Editing a nanobody against an MBL fold hydrolase from Thermoproteaceae

The target hydrolase sequence: MEVYIIKGMSNSYLTSDGVLIDAGAKADNVIKTTKEHGIGIKYLFITHYHIDHIRYAWSIAKAFNCRVVASIPESAIIEGREKPRNAGLLQSLFSSMVRVKSVNVDIKVNDGEAIEGYRAVYAPGHTPGSTAYLKGDLLFSGDAVVERGGKPALPPRMFTLDVGKATESFNKLLSLRPRTIYPGHGSPISLGT

The starting nanobody (VHH) sequence: DVQLVESGGGLVQAGGSLRLSCAASGFTIIDYIMYWGRQAPGKGREWVSGIAGPRGNTAYASSVKGRFTISRDNAKNTLYLQMNNLKPEDTALYYCARLDPKRWFSDGPIYWGQGTQVTVSS

A model of the two together, with the target as the first chain:
């Protein structure tokens, strides 16, 4: 399975089986990448509600007529039915400078539920319902695991609602022994076997 | 050149007040997220308060909410922190910072001032 990184406010990952993980990349750049590789998008998976991960979700979902997937706890905020908790000082400040159009979540997943072989792994702390997606040995971690200096790292404390829970989730995700981590920020991390 | 110069720190007794200023140059503060951070001896950096957007939306760390007030004067390109009911645990080097809302998280530089020392005696 091929995975293409599309840079933006956060990393978006296009997989050769037709999944896009997170919407930090502009729709035009996603379209360009799909055409370059002959890949359609059937699903948009969202790891969490932070603006840099959902900013282009509406325009991407409209451009591809794809189904939006997110965890049950994140969905109300992604849909605009609830306001985010005071999770990370800077997230609320960014929302005052950057408008994000809400998107419907077509499939709201439970912990452990799989869509197209992508298993949702709840990883709370960064946000209340932060979720990684595991496909085989490939982990799309959002901000539950980021890359710093070539290694897995916690997201910055200033963007994290509950550092204690985020640390627990970080350790949980690493305990899955993924071969590759595709983080929301930084470069993909190869862990080998 | 981007510069941030903090002032207004000093020694104050517990329960007292101070007003910090951050003079910004080389950019316009309304276009950025501006915030105050602090670093106590032997501790990591801690964010305190931020202000952003044309309406001046604010946010505060729980440890300072209700005691500290962030504000800005866009005409003077200056950020302020009014600190009331100061406690010994507020003792720290206070610095202002600028974040680019278009270059989120670690992808853009965070510009810091040199800081101003606040010392709260019991």
């Amino acid at each position: 399975m091929e995975v293409y990184i599309i840079k933006g406010m956060s990393n978006s990952y296009l997989t050769s089986d037709g999944v896009l993980i997170d919407a930090g990349a502009k729709a035009d750049n996603v379209i360009k990448t799909t055409k370059e590789h002959g890949i359609g998008i059937k699903y948009l998976f969202i790891t969490h509600y932070h603006i840099d991960h959902i900013r282009y979700a509406w325009s991407i979902a409209k451009a591809f007529n794809c189904r939006v997937v997110a965890s049950i706890p994140e969905s109300a905020i992604i849909e605009g039915r609830e306001k985010p908790r005071n999770a990370g000082l800077l997230q609320s400040l960014f929302s005052s400078m950057v408008r994000v159009k809400s998107v419907n979540v077509d499939i709201k997943v439970n912990d452990g539920e799989a869509i197209e072989g992508y298993r949702a792994v709840y990883a709370p702390g960064h946000t209340p319902g932060s979720t990684a997606y595991l496909k085989g040995d490939l982990l799309f971690s959002g901000d539950a695991v980021v890359e710093r200096g070539g290694k897995p790292a916690l997201p910055p404390r200033m963007f994290t609602l509950d550092v204690g829970k985020a640390t627990e989730s970080f350790n949980k995700l690493l305990s899955l022994r993924p071969r590759t981590i595709y983080p929301g920020h930084g470069s993909p991390i190869s862990l080998g076997t | 050149d981007v510069q941030l110069v903090e002032s207004g720190g000093g020694l104050v007794q517990a329960g007292g007040s101070l007003r910090l200023s951050c003079a910004a140059s080389g950019f316009t503060i309304i276009d950025y997220i501006m915030y105050w951070g602090r670093q106590a001896p032997g501790k990591g950096r801690e964010w305190v308060s931020g202000i952003a957007g044309p309406r001046g939306n604010t946010a505060y760390a729980s440890s300072v909410k209700g005691r500290f007030t962030i504000s800005r004067d866009n005409a003077k390109n200056t950020l302020y922190l009014q600190m009331n009911n100061l406690k010994p645990e507020d003792t720290a080097l206070y610095y202002c910072a600028r974040l680019d809302p278009k270059r989120w998280f670690s992808d853009g530089p965070i510009y810091w001032g040199q800081g101003t020392q606040v010392t709260v005696s019991s």

The site combined a hydrophobic helical stretch of the target (L89, L90, L93, F94, M97) with a neighboring, more mixed surface (D52, P156, F159, H185). The starting binder met the helical stretch with all three CDRs and framework residues W47 and A59, while W104 and F105 of CDR3 reached the mixed surface. Residues are numbered sequentially along each chain, without an antibody scheme. All structures and outcomes here were predicted by a model, and none was tested experimentally. Each variant was made from, and compared with, the best design so far, called the template.

The first variant combined P101V, W104R and F105Y in CDR3, and ranked lower than the starting design. In the template, these positions touched both parts of the site, with binder W104 hydrogen bonding to target D52. The variant could not be placed reliably, so its contacts offered no explanation.

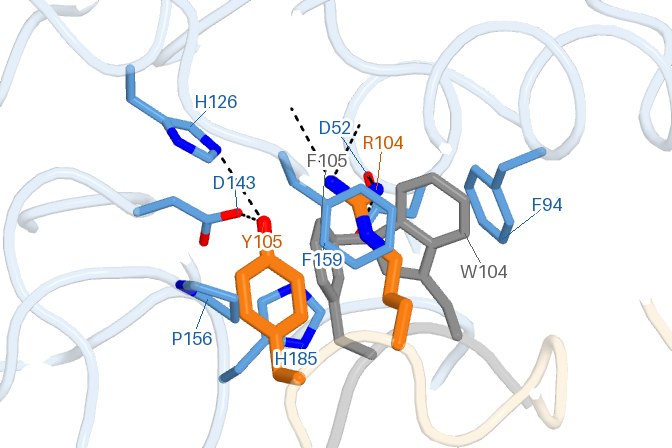
F105Y and W104R near target D52, F94, F159 and H185, with old side chains in gray, new ones in orange and target residues in blue. In every panel, a dashed line is a polar contact in that particular model; the discussion ignores those that don't recur across predictions.

With I33L in CDR1, A59S in CDR2 and D100E in CDR3, predicted binding was weaker. Binder I33 had rested against target L93 and F94, and binder A59 against target L89 and L93, while binder D100 only grazed the target. Disturbing this nonpolar packing may have mattered, but there was no dependable pose to confirm it.

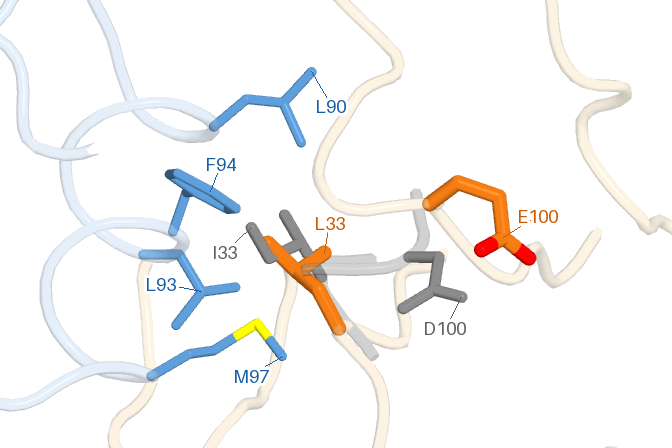
I33L and D100E with target L90, L93, F94 and M97.

The pair A59I and F105Y was predicted to be neutral and was not kept. The isoleucine added target L90 to its contacts and the tyrosine added target V146, but binder L99 lost its contact with target L90. Gains and losses may have cancelled.

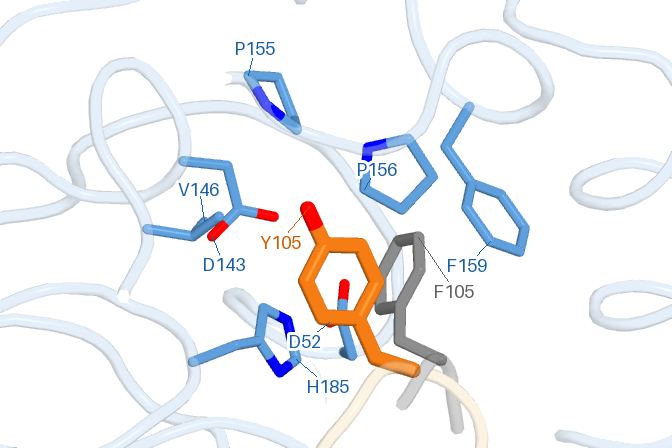
F105Y among target D143, V146, P156, F159 and H185.

A52W, in CDR2, was predicted to be deleterious. The alanine had sat against target L93 and M97, and the variant had no reliable pose. A bulky indole probably could not fit so close to the helix.

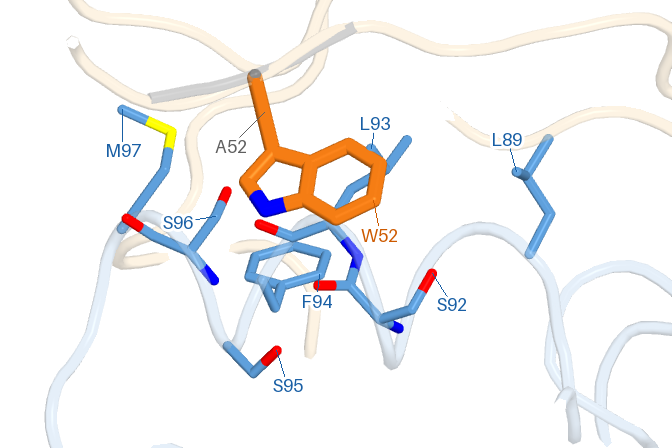
A52W laid onto the template's pose, beside target L93, S96 and M97.

The CDR3 edits L99F, W104R and F105Y together ranked higher and gave a new template. Binder F99 kept the contact with target L90 and also reached M158. Binder R104 still lay against target F94 and F159, and formed a salt bridge with target D52 where tryptophan had made a hydrogen bond. Arginine plausibly suited this spot because its aliphatic stem can lie on aromatic rings while its charged tip meets a carboxylate. Binder Y105 retained target P156 and H185 but lost F159. Since the first variant also carried W104R and F105Y, their effect may have depended on the accompanying edit.

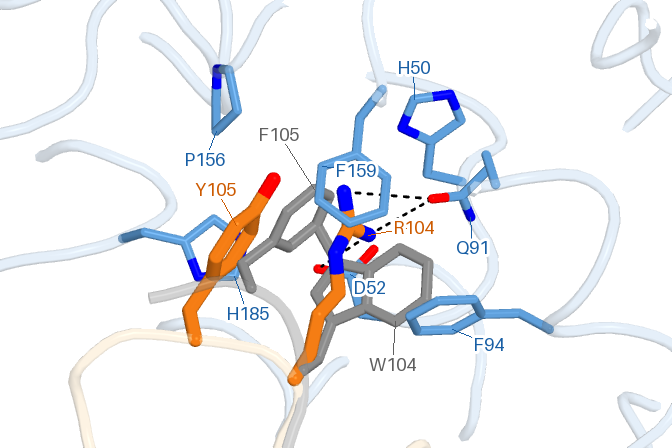
F105Y and W104R with target D52, F94, P156, F159 and H185.

A52G in CDR2 with G108N in CDR3 was predicted to stabilize the complex, and both edits were carried forward. Glycine only brushed target L93 and M97, where alanine had packed, and binder A59 lost target L93. Binder position 108 made no steady contact before or after. The contacts did not explain the gain.

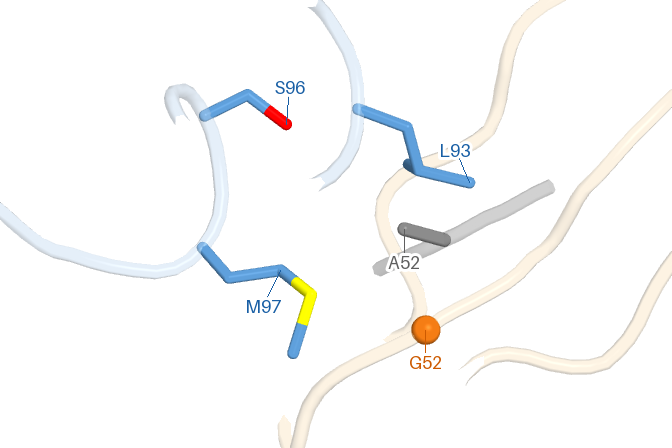
A52G beside target L93, S96 and M97.

A variant carrying I30S in CDR1 and G52M in CDR2 ranked far lower. Binder position 30 had no lasting contact in either form. The methionine packed against target M97 and binder W47 gained target L93, but the template's contacts from binder I33 to target M97 and from binder F99 to target M158 disappeared. The longer side chain may have shifted the packing around it.

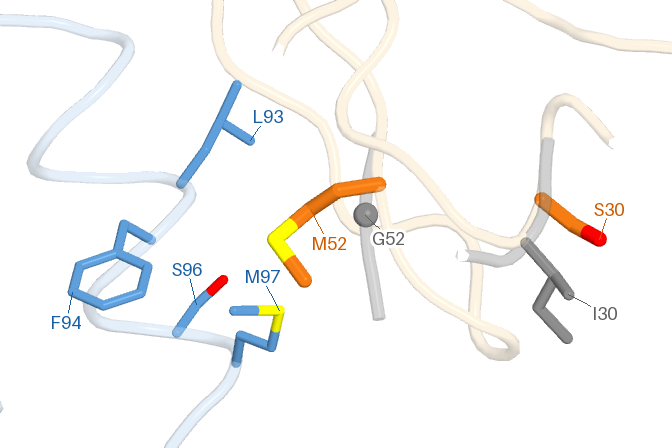
G52M and I30S with target L93, F94, S96 and M97.

Predicted binding was much weaker with P109L, in CDR3. Leucine packed against target M158, which proline had hardly reached, so an added contact was no guarantee of improvement. Proline restricts the backbone and may have helped hold the loop in shape.

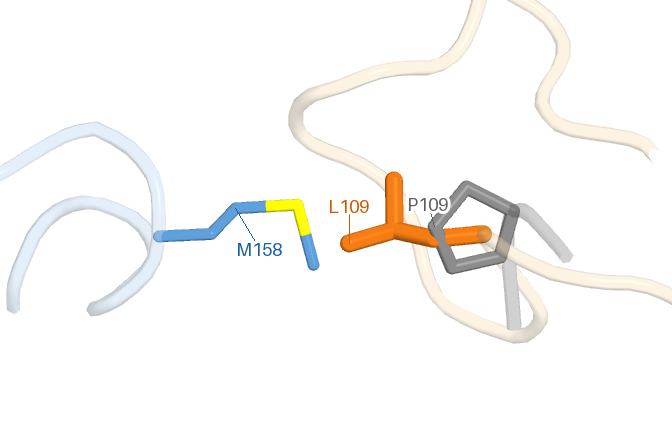
P109L next to target M158.

F99K, in CDR3, was predicted to be strongly deleterious. The phenylalanine had lain among target L90, M158 and F159, and the lysine variant could not be positioned with confidence. Placing a charge among these nonpolar side chains was probably costly.

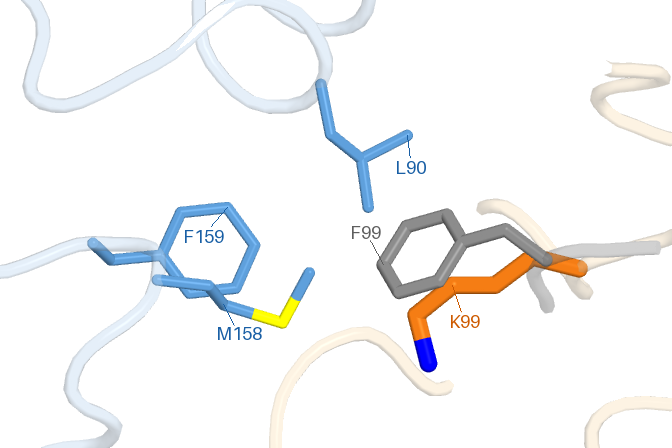
F99K with target L90, M158 and F159.

Combining I33L with the reversion R104W gave a variant far inferior by the score. Leucine kept target F94 and M97 but lost L93. Tryptophan still touched target D52, F94 and F159 and added H185, but gave up arginine's salt bridge to target D52 and its hydrogen bond to the backbone of target M9. Binder Y105 also lost target V146. New helix contacts from binder W47, A59 and F99 apparently did not compensate.

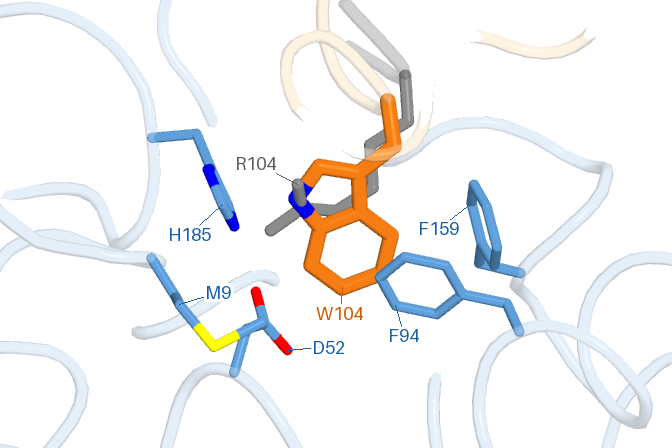
R104W among target M9, D52, F94, F159 and H185.

G52V in CDR2, with R104W and I110M in CDR3, was predicted to destabilize the complex greatly. Valine packed against target L93 and M97 more fully than glycine had, while methionine lost isoleucine's faint contact with target M158. Tryptophan lay against target P156, F159 and H185, no longer engaging M9, D52 or F94. The lost polar bonds were a plausible cause, though the edits could not be separated.

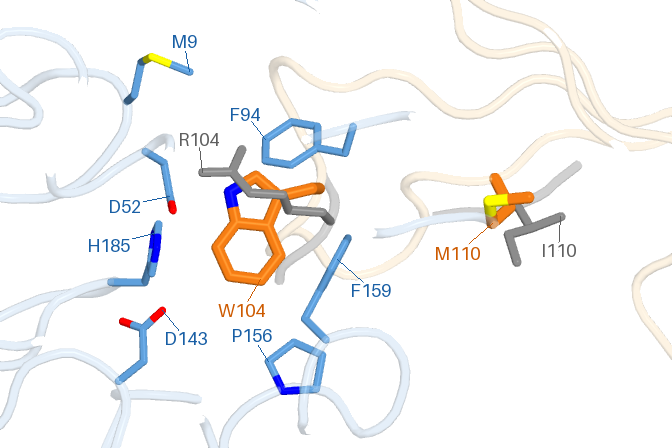
R104W and I110M with target M9, D52, F94, P156, F159 and H185.

The CDR2 edit G53W ranked lower than the template. Tryptophan turned a marginal contact with target M97 into packing, and binder W47 gained target L90. These gains did not account for the result; the loop may have needed glycine's backbone freedom.

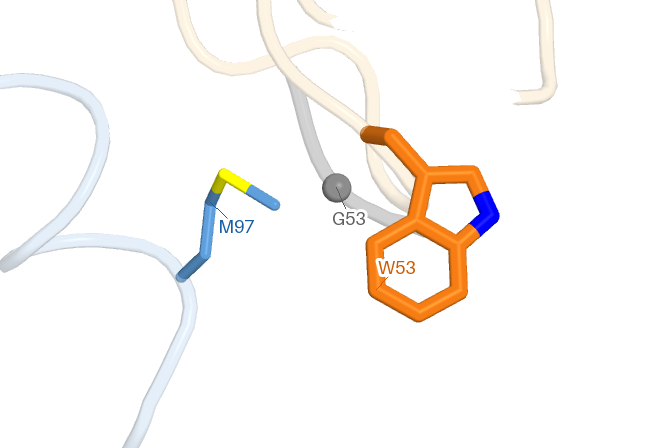
G53W beside target M97.

For R55Y in CDR2 with Y105P in CDR3, predicted binding was far weaker. Binder R55 had only skimmed target S96, M97 and R99, whereas binder Y105 in this template hydrogen bonded to target D143 and lay against V146, P156 and H185. No trustworthy pose emerged. Proline, which lacks both the aromatic ring and the hydroxyl and constrains the backbone, seemed the likelier cause.

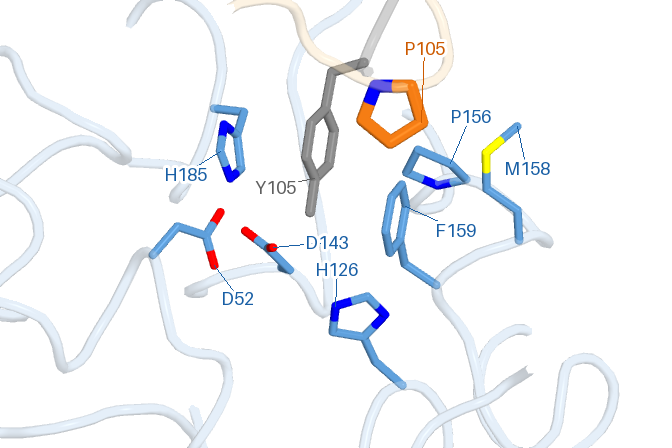
Y105P laid onto the template's pose, near target D143, P156, F159 and H185.

The combination of G52V, R104W and I110V ranked far lower. Binder V52 packed against target L93 and M97, and binder V110 against target M158, all previously marginal contacts. Tryptophan touched only target F159 and H185. Added nonpolar contact again seemed a poor exchange for arginine's bonds to target D52 and M9, although bulk at binder position 52 could also have contributed.

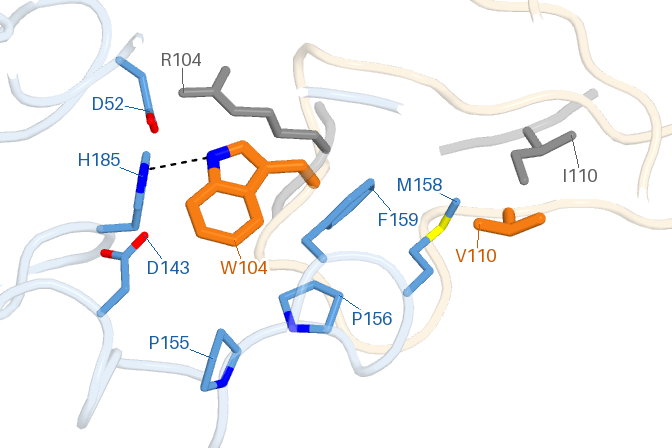
R104W and I110V with target D52, M158, F159 and H185.

Y105G, in CDR3, was far inferior by the score. Glycine lost the hydrogen bond to target D143 and the packing against V146 and P156, leaving only a trace of contact with target H185. Binder F99 also lost target M158. As a lone edit, this pointed to the tyrosine as an anchor of the modelled interface.

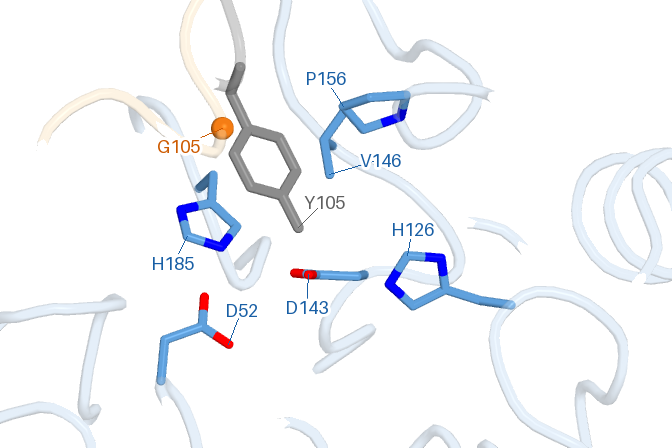
Y105G with target D143, V146, P156 and H185.

P101V alone, in CDR3, was predicted to be beneficial and was kept. Valine packed against target F94 as proline had, and the gains appeared elsewhere: binder W47, N57 and A59 reached target L90, M97 and L93, respectively. Releasing the proline may have let the nanobody settle against the helix. The same edit had been part of the lower-ranking first variant, which showed how little a combined result said about one edit in another background.

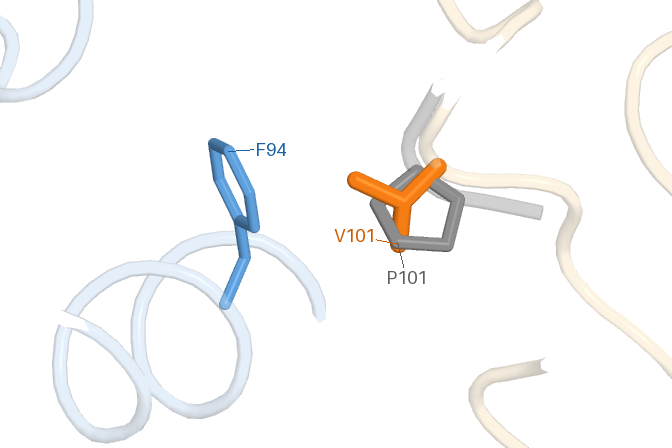
P101V next to target F94.

This last template was the best design overall and ranked far higher than the start, with a confidently predicted interface. It carried A52G, L99F, P101V, W104R, F105Y and G108N.

The final sequence: DVQLVESGGGLVQAGGSLRLSCAASGFTIIDYIMYWGRQAPGKGREWVSGIGGPRGNTAYASSVKGRFTISRDNAKNTLYLQMNNLKPEDTALYYCARFDVKRRYSDNPIYWGQGTQVTVSS

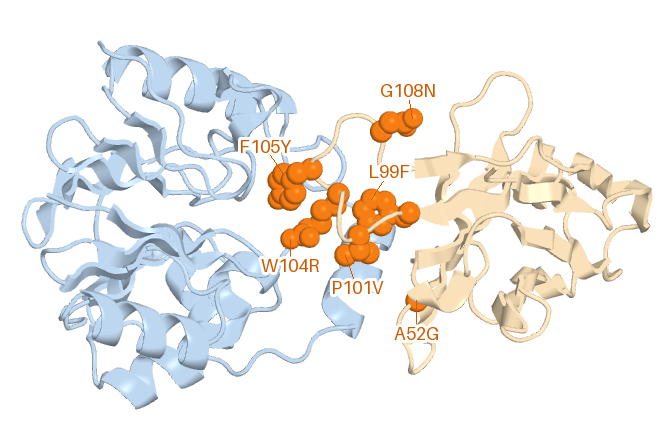
The final complex, with the target in pale blue, the binder in pale orange and side chains that differ from the start as orange spheres.

The predictions favored a binder that covered the target's helical stretch with nonpolar side chains, here binder I33, W47, A59, F99 and V101, with the aromatic F99 also reaching target M158 and F159. Beside this patch they favored residues that could both pack and make polar bonds: arginine at binder position 104 for target D52 and the M9 backbone, and tyrosine at 105 for target D143. In the final model, binder D107 also formed a salt bridge with target R148, and binder N57 hydrogen bonded to the backbone of target S96. Binder R55 lay near the like charge of target R99, a possible liability never tested alone.

The predictions also favored glycine at binder positions 52 and 53 and proline at 109, although G52 and R104 were judged only alongside other edits. They disfavored bulk at binder positions 52 and 53, lysine at 99, removal of the ring at 105, and combinations that traded the salt bridge at 104 for more nonpolar contact.